# Editing a minibinder against a DksA/TraR zinc finger protein

The target was a zinc finger DksA/TraR C4-type domain-containing protein from Micrococcales, or possibly one domain of it.

Target sequence: MRTRLVADLQSARDLEEKIRLEIAAGIESRRGSSNDEVDDPEGSNTAFEGAQSRAMLDQTSRHAQEISIALVRLDEGTYGTCSSCGGGIATGRLEARPSTEHCISCAA

Starting minibinder, 73 residues: LSPKTMRGVKEAKKEHLKVYKKSTKNASKKQKIVVAKDRKQMYSFHLIFKVGLTPSQAQYYAERFLKEIISNL

The site lay mostly on target helices. It included hydrophobic residues such as L15, M56 and I104, polar ones such as Q52 and H63, and the positively charged pair R93 and R97. The starting binder met the target mainly through helix 2.

All structures and binding outcomes described here were computed, and none was measured. Each trial edited the best design up to that point, called the parent sequence.

## Helix 2 and the arginine pair

Trial 1 combined K22->Y in binder helix 1 with D38->W in helix 2. K22 had formed a salt bridge with target E95, and D38 had paired with target R93 and R97. The variant was a weaker predicted binder than the parent sequence. It had no reliable bound pose, and although the loss of complementary charges was a plausible cause, neither edit could be blamed alone.

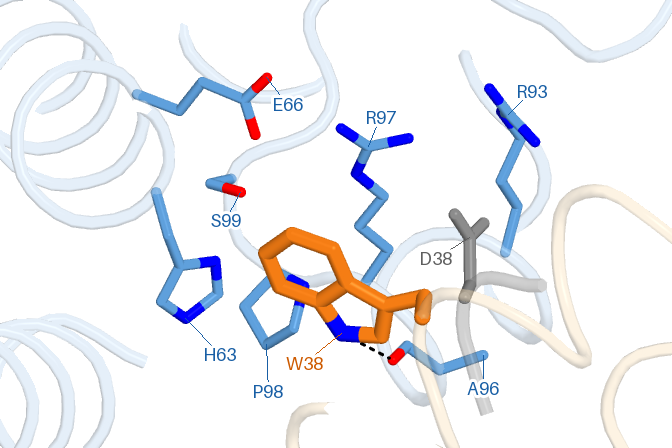
D38->W near target R93, A96 and R97, with the old side chain in gray, the new one in orange and target residues in blue. Here and below, any dashes link polar atoms that lie close in one sampled model; only those that persist from model to model count as bonds in the text.

Trial 2 paired K30->V with F45->Y, both in helix 2. K30 had rested against target A108, and F45 against target L15 and H63. In the predictions, this variant performed worse than the parent sequence, and its placement was uncertain. Burying tyrosine's hydroxyl may have been costly, but the valine could also have been responsible.

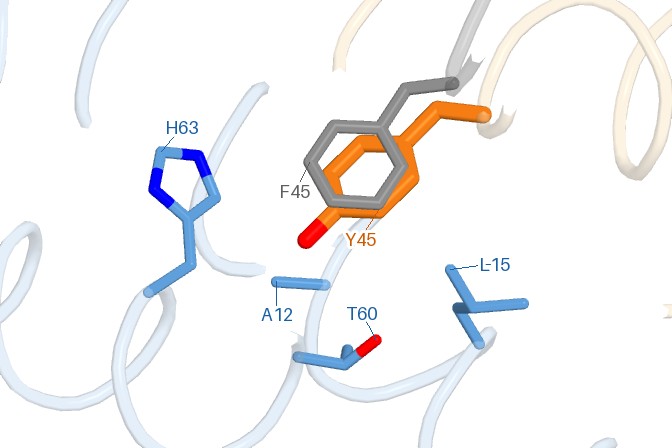
F45->Y beside target A12, L15, T60 and H63.

Trial 3 made D38->S, opposite the target's arginines, and M42->R, where methionine had touched target H63. Predicted affinity declined from that of the parent sequence. No dependable pose emerged, but removing a negative charge and adding a positive one probably suited this basic region poorly.

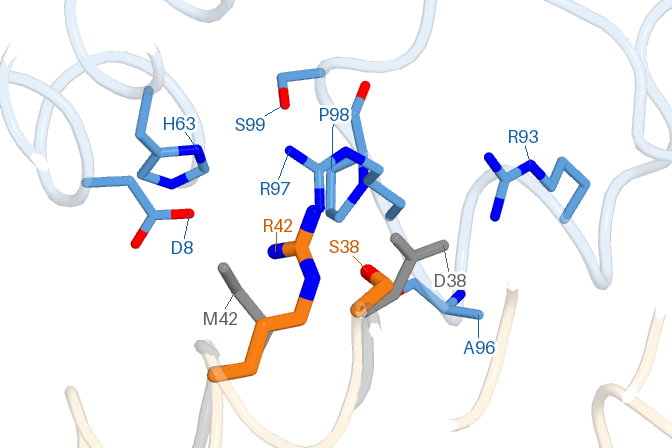
M42->R and D38->S, laid onto the earlier design's pose near target H63, R93 and R97.

Trial 4 tried D38->K alone, reversing the charge that had paired with target R93 and R97. The variant was expected to lose affinity. It could not be placed with confidence either, though repulsion between lysine and the arginines was a natural explanation.

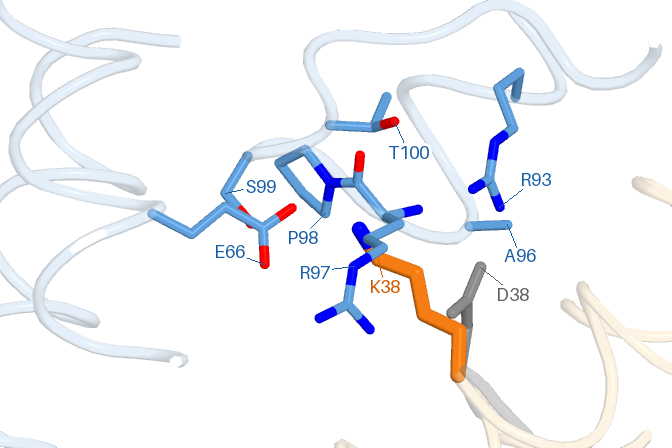
D38->K, laid onto the earlier design's pose near target E66, R93 and R97.

Trial 5 introduced D38->E, lengthening the arginines' acidic partner by one carbon. The result was an improvement in predicted binding, and the variant became the parent sequence. E38 formed a salt bridge with target R93 and lay against R97. Target I104 now met binder V35 in place of V34, while binder K22 and S23 lost their links to target E95 and G92. The longer reach may have let helix 2 sit more comfortably while keeping a charge pair.

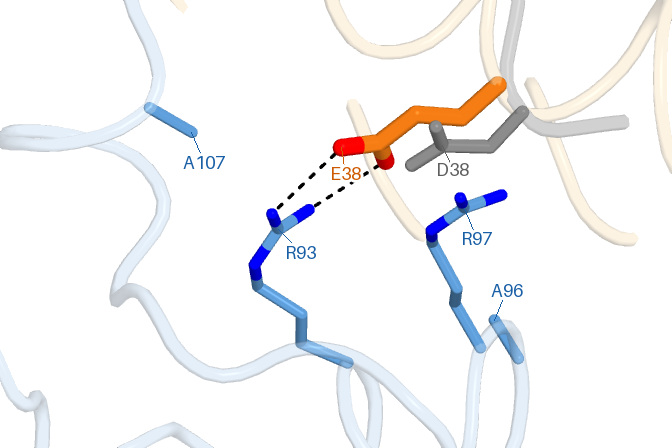
D38->E with target R93, A96, R97 and A107.

## Helix 3 and the far end of the site

Trial 6 made P55->V in helix 3, where proline had only grazed target L15 and M56. The computed binding call was a large gain, and the edit was carried forward. V55 nestled among target I19, E22, Q52, S53 and M56, and its backbone formed a hydrogen bond to E22. Valine offers a branched hydrophobic side chain and the backbone NH that proline lacks, and both probably helped. Elsewhere, binder K22 and M42 regained target E95 and H63, while Q41 lost its hydrogen bond to target R97.

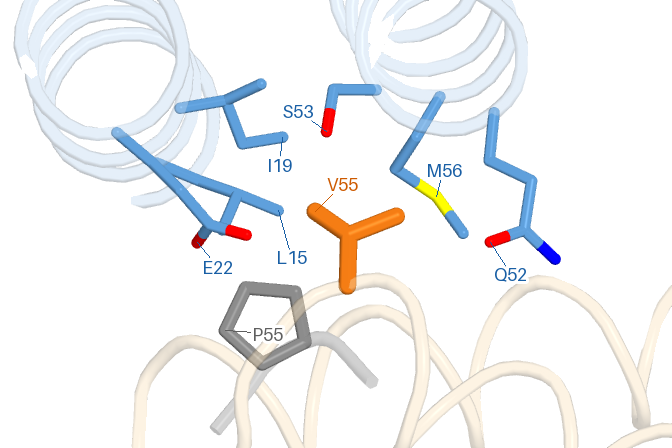
P55->V among target L15, I19, E22, Q52, S53 and M56.

Trial 7 combined Q31->Y in helix 2 with Q59->T in helix 3. These binder glutamines had touched target I104 and Q52, respectively. The variant was a far weaker predicted binder than the parent sequence. Both new residues kept the same partners, so their own contacts did not explain the drop. Binder K22 lost its salt bridge and target I104 passed from V35 back to V34, suggesting a less favorable fit that could not be assigned to either edit.

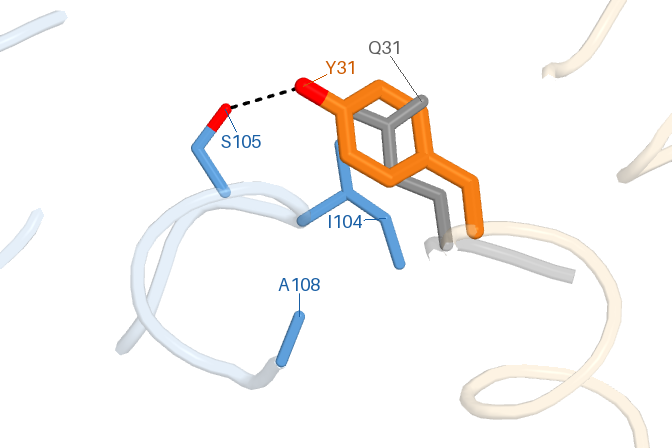
Q31->Y beside target I104, S105 and A108.

## Helix 1 and the face of helix 2

Trial 8 tried S23->E in helix 1, where serine had made only a glancing contact with target A96. The modelled variant performed about on par with the parent sequence and was not kept. E23 lay against target R93 and A96 and formed a salt bridge with R93. That arginine already had binder E38 as a partner, so another acid may have added little.

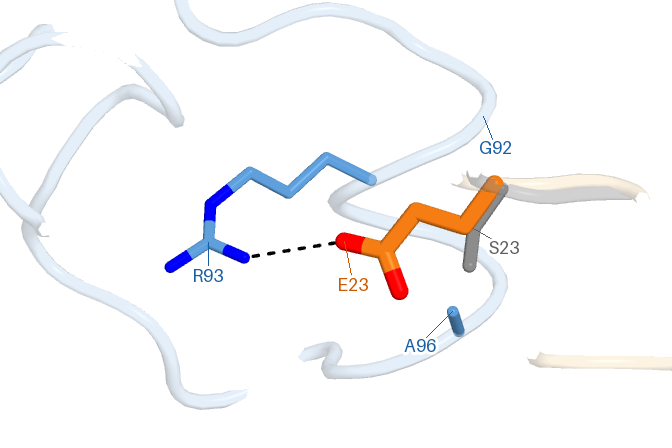
S23->E near target G92, R93 and A96.

Trial 9 made M42->W, replacing the helix 2 methionine that leaned on target H63. Predicted affinity fell steeply from that of the parent sequence, and no trustworthy pose remained. The rigid indole was probably too bulky for a space that had accommodated flexible methionine.

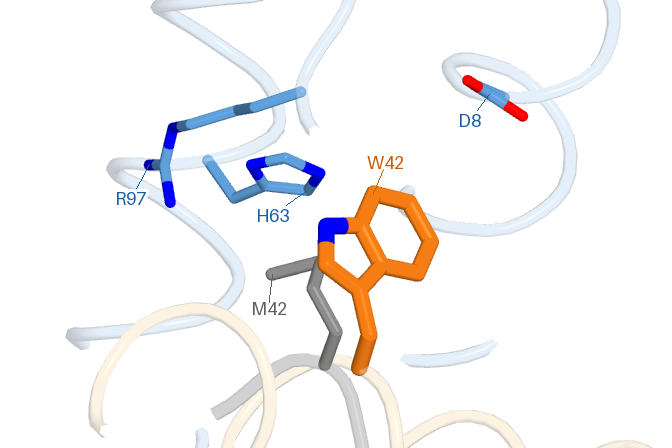
M42->W with target D8, H63 and R97.

Trial 10 paired F49->G in helix 2 with Q59->L in helix 3. F49 had covered target S11, D14 and L15, and binder Q59 had touched target Q52. The variant was predicted to gain affinity, and both edits entered the parent sequence. G49 scarcely reached the target, but L59 contacted target M56 as well as Q52, and binder I48 gained a backbone hydrogen bond to target K18. Leucine may have extended the hydrophobic patch around V55, and removing the ring may have let the backbone approach. Neither edit was tested separately.

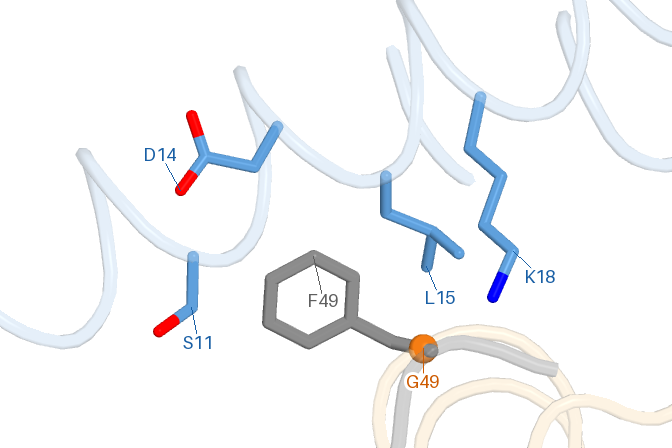
F49->G opposite target S11, D14, L15 and K18.

## Around target E22 and R93

Trial 11 introduced Q41->H and V55->K. Binder Q41 had hydrogen-bonded to target Q59, and V55 had occupied the patch around target I19 and M56. What followed was a large decline in predicted binding. H41 kept its hydrogen bond. K55 kept the backbone bond to target E22 and added a hydrogen bond to S53, but no longer packed against I19, E22, Q52 or M56. Binder F45 also lost target M56. Putting a charge in a partly hydrophobic patch seemed the likelier cause, though the histidine could have contributed.

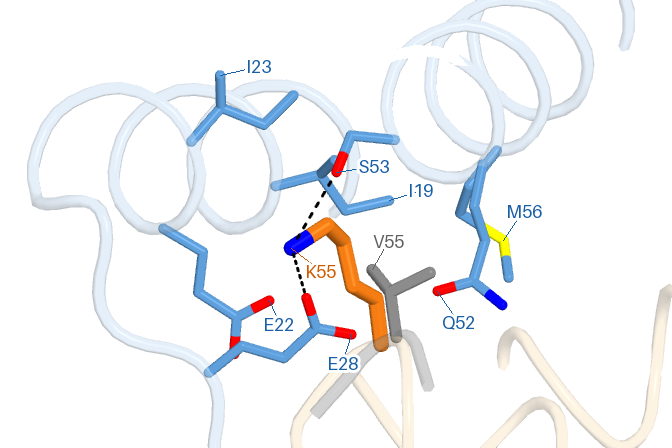
V55->K among target I19, E22, Q52, S53 and M56.

Trial 12 made T54->N in the binder loop before helix 3, where threonine had just brushed target E22. The computed call was essentially no change, so the parent sequence stayed. N54 was just as peripheral, suggesting that one small polar residue could stand in for another here.

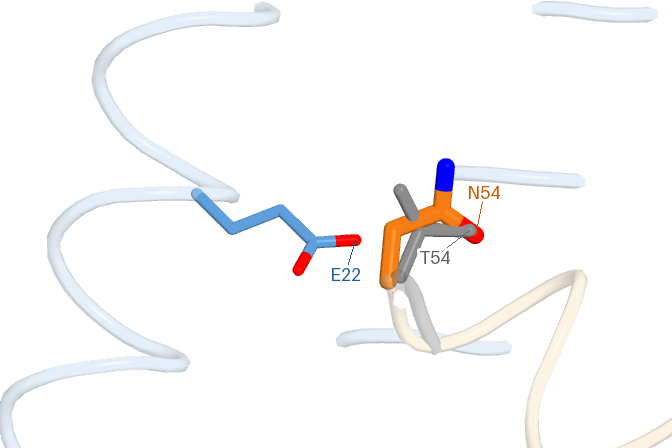
T54->N beside target E22.

Trial 13 tried E38->D, shortening the side chain that had paired with target R93 and rested on R97. This variant was a weaker predicted binder than the parent sequence. D38 formed salt bridges with both arginines, but target I104 again traded binder V35 for V34. The result mirrored trial 5 and suggested that the seating of helix 2 mattered more than an added salt bridge.

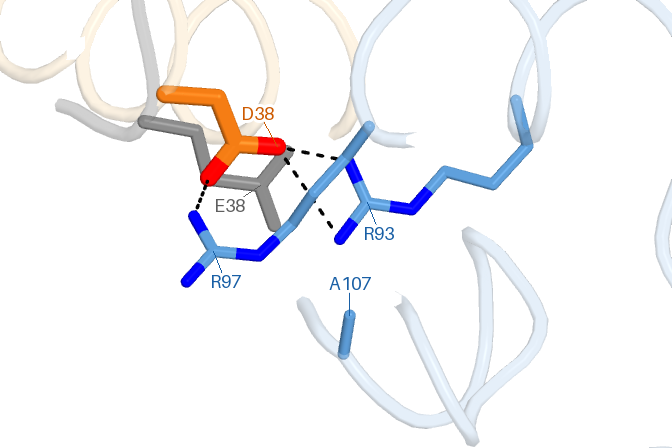
E38->D with target R93, R97 and A107.

Trial 14 made T54->M at the loop position that skimmed target E22. In the predictions, the variant performed far worse than the parent sequence. M54 found no stable partner, and the binder shifted on the target. Binder I48 lost its bond to target K18, Q41 switched from target Q59 to R97, and V34 replaced V35 on target I104. Threonine and asparagine can both cap the start of a helix, which methionine does poorly, so position 54 may have been supporting helix 3.

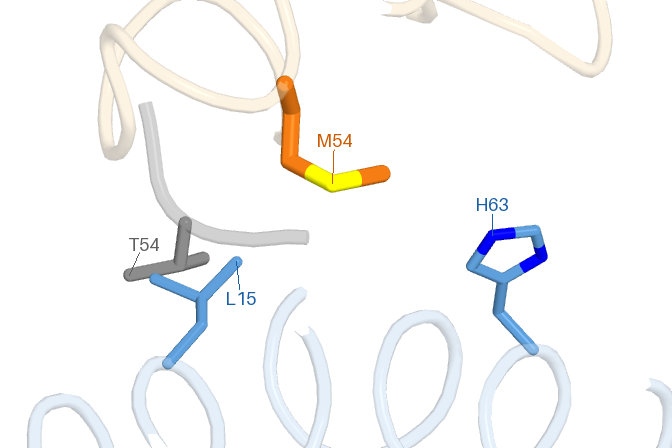
T54->M, with the old binder laid onto the new pose and target L15 and H63 drawn.

Trial 15 tried E38->N, putting a neutral amide where glutamate had engaged target R93 and R97. Predicted affinity declined from that of the parent sequence. N38 touched and hydrogen-bonded to target R97, but the R93 salt bridge was gone, as was the contact between binder V35 and target I104. Asparagine probably lacked both the charge and the reach that suited this spot.

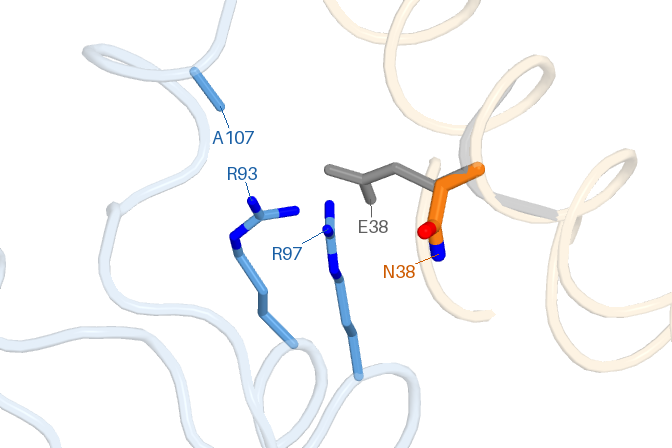
E38->N near target R93, R97 and A107.

Trial 16 made S56->N in helix 3, where serine had hardly reached target Q52. The variant was expected to keep roughly the affinity of the parent sequence and was not adopted. N56 met target E49, while binder V55 lost contact with target Q52, changes that may have offset each other.

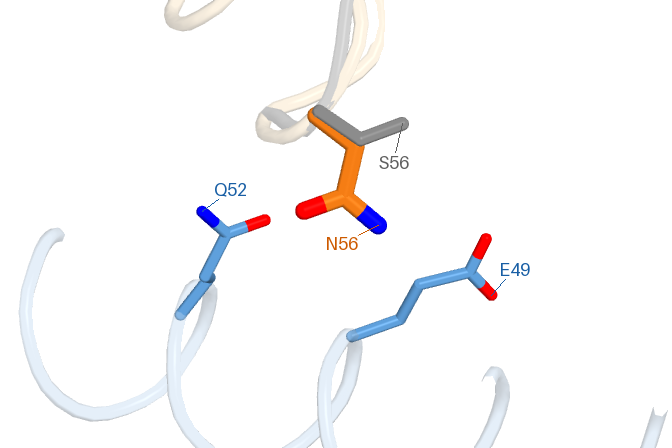
S56->N beside target E49 and Q52.

## The whole interface

The best design came from trial 10 and carried D38->E, F49->G, P55->V and Q59->L. It was predicted to bind far better than the starting design, with a confidently modelled interface.

Best sequence: LSPKTMRGVKEAKKEHLKVYKKSTKNASKKQKIVVAKERKQMYSFHLIGKVGLTVSQALYYAERFLKEIISNL

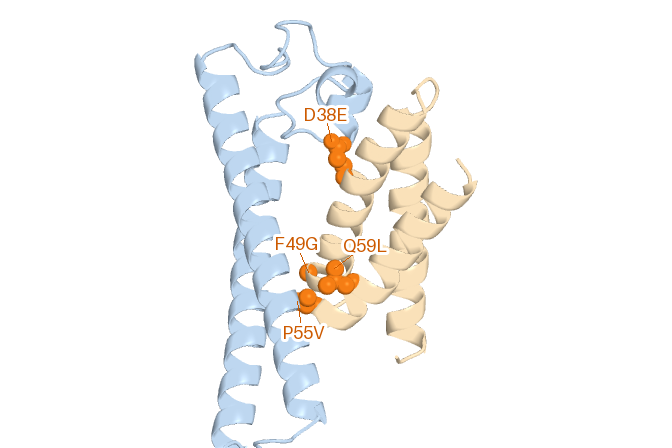
The final complex, with the target in pale blue, the binder in pale orange and side chains that differ from the start as orange spheres.

The predictions favored a binder with a long acidic side chain at position 38, facing target R93 and R97, and a compact hydrophobic one at 55, against target I19 and M56, with a backbone NH available to E22. Leucine at 59 and glycine at 49 were favored as a pair. In between, binder M42, F45 and I48 supplied hydrophobic packing across target H63, L15 and M56, with hydrogen bonds from binder R39 and Q41. Binder Q31, V34 and V35 covered the target's I104, A107 and A108.

The predictions argued against a shorter, neutral or positive residue at binder position 38, tryptophan at 42 and, less certainly, lysine at 55. Position 54 fared best when small and polar, even though it hardly touched the target, and new polar side chains at 23 and 56 brought no clear predicted benefit.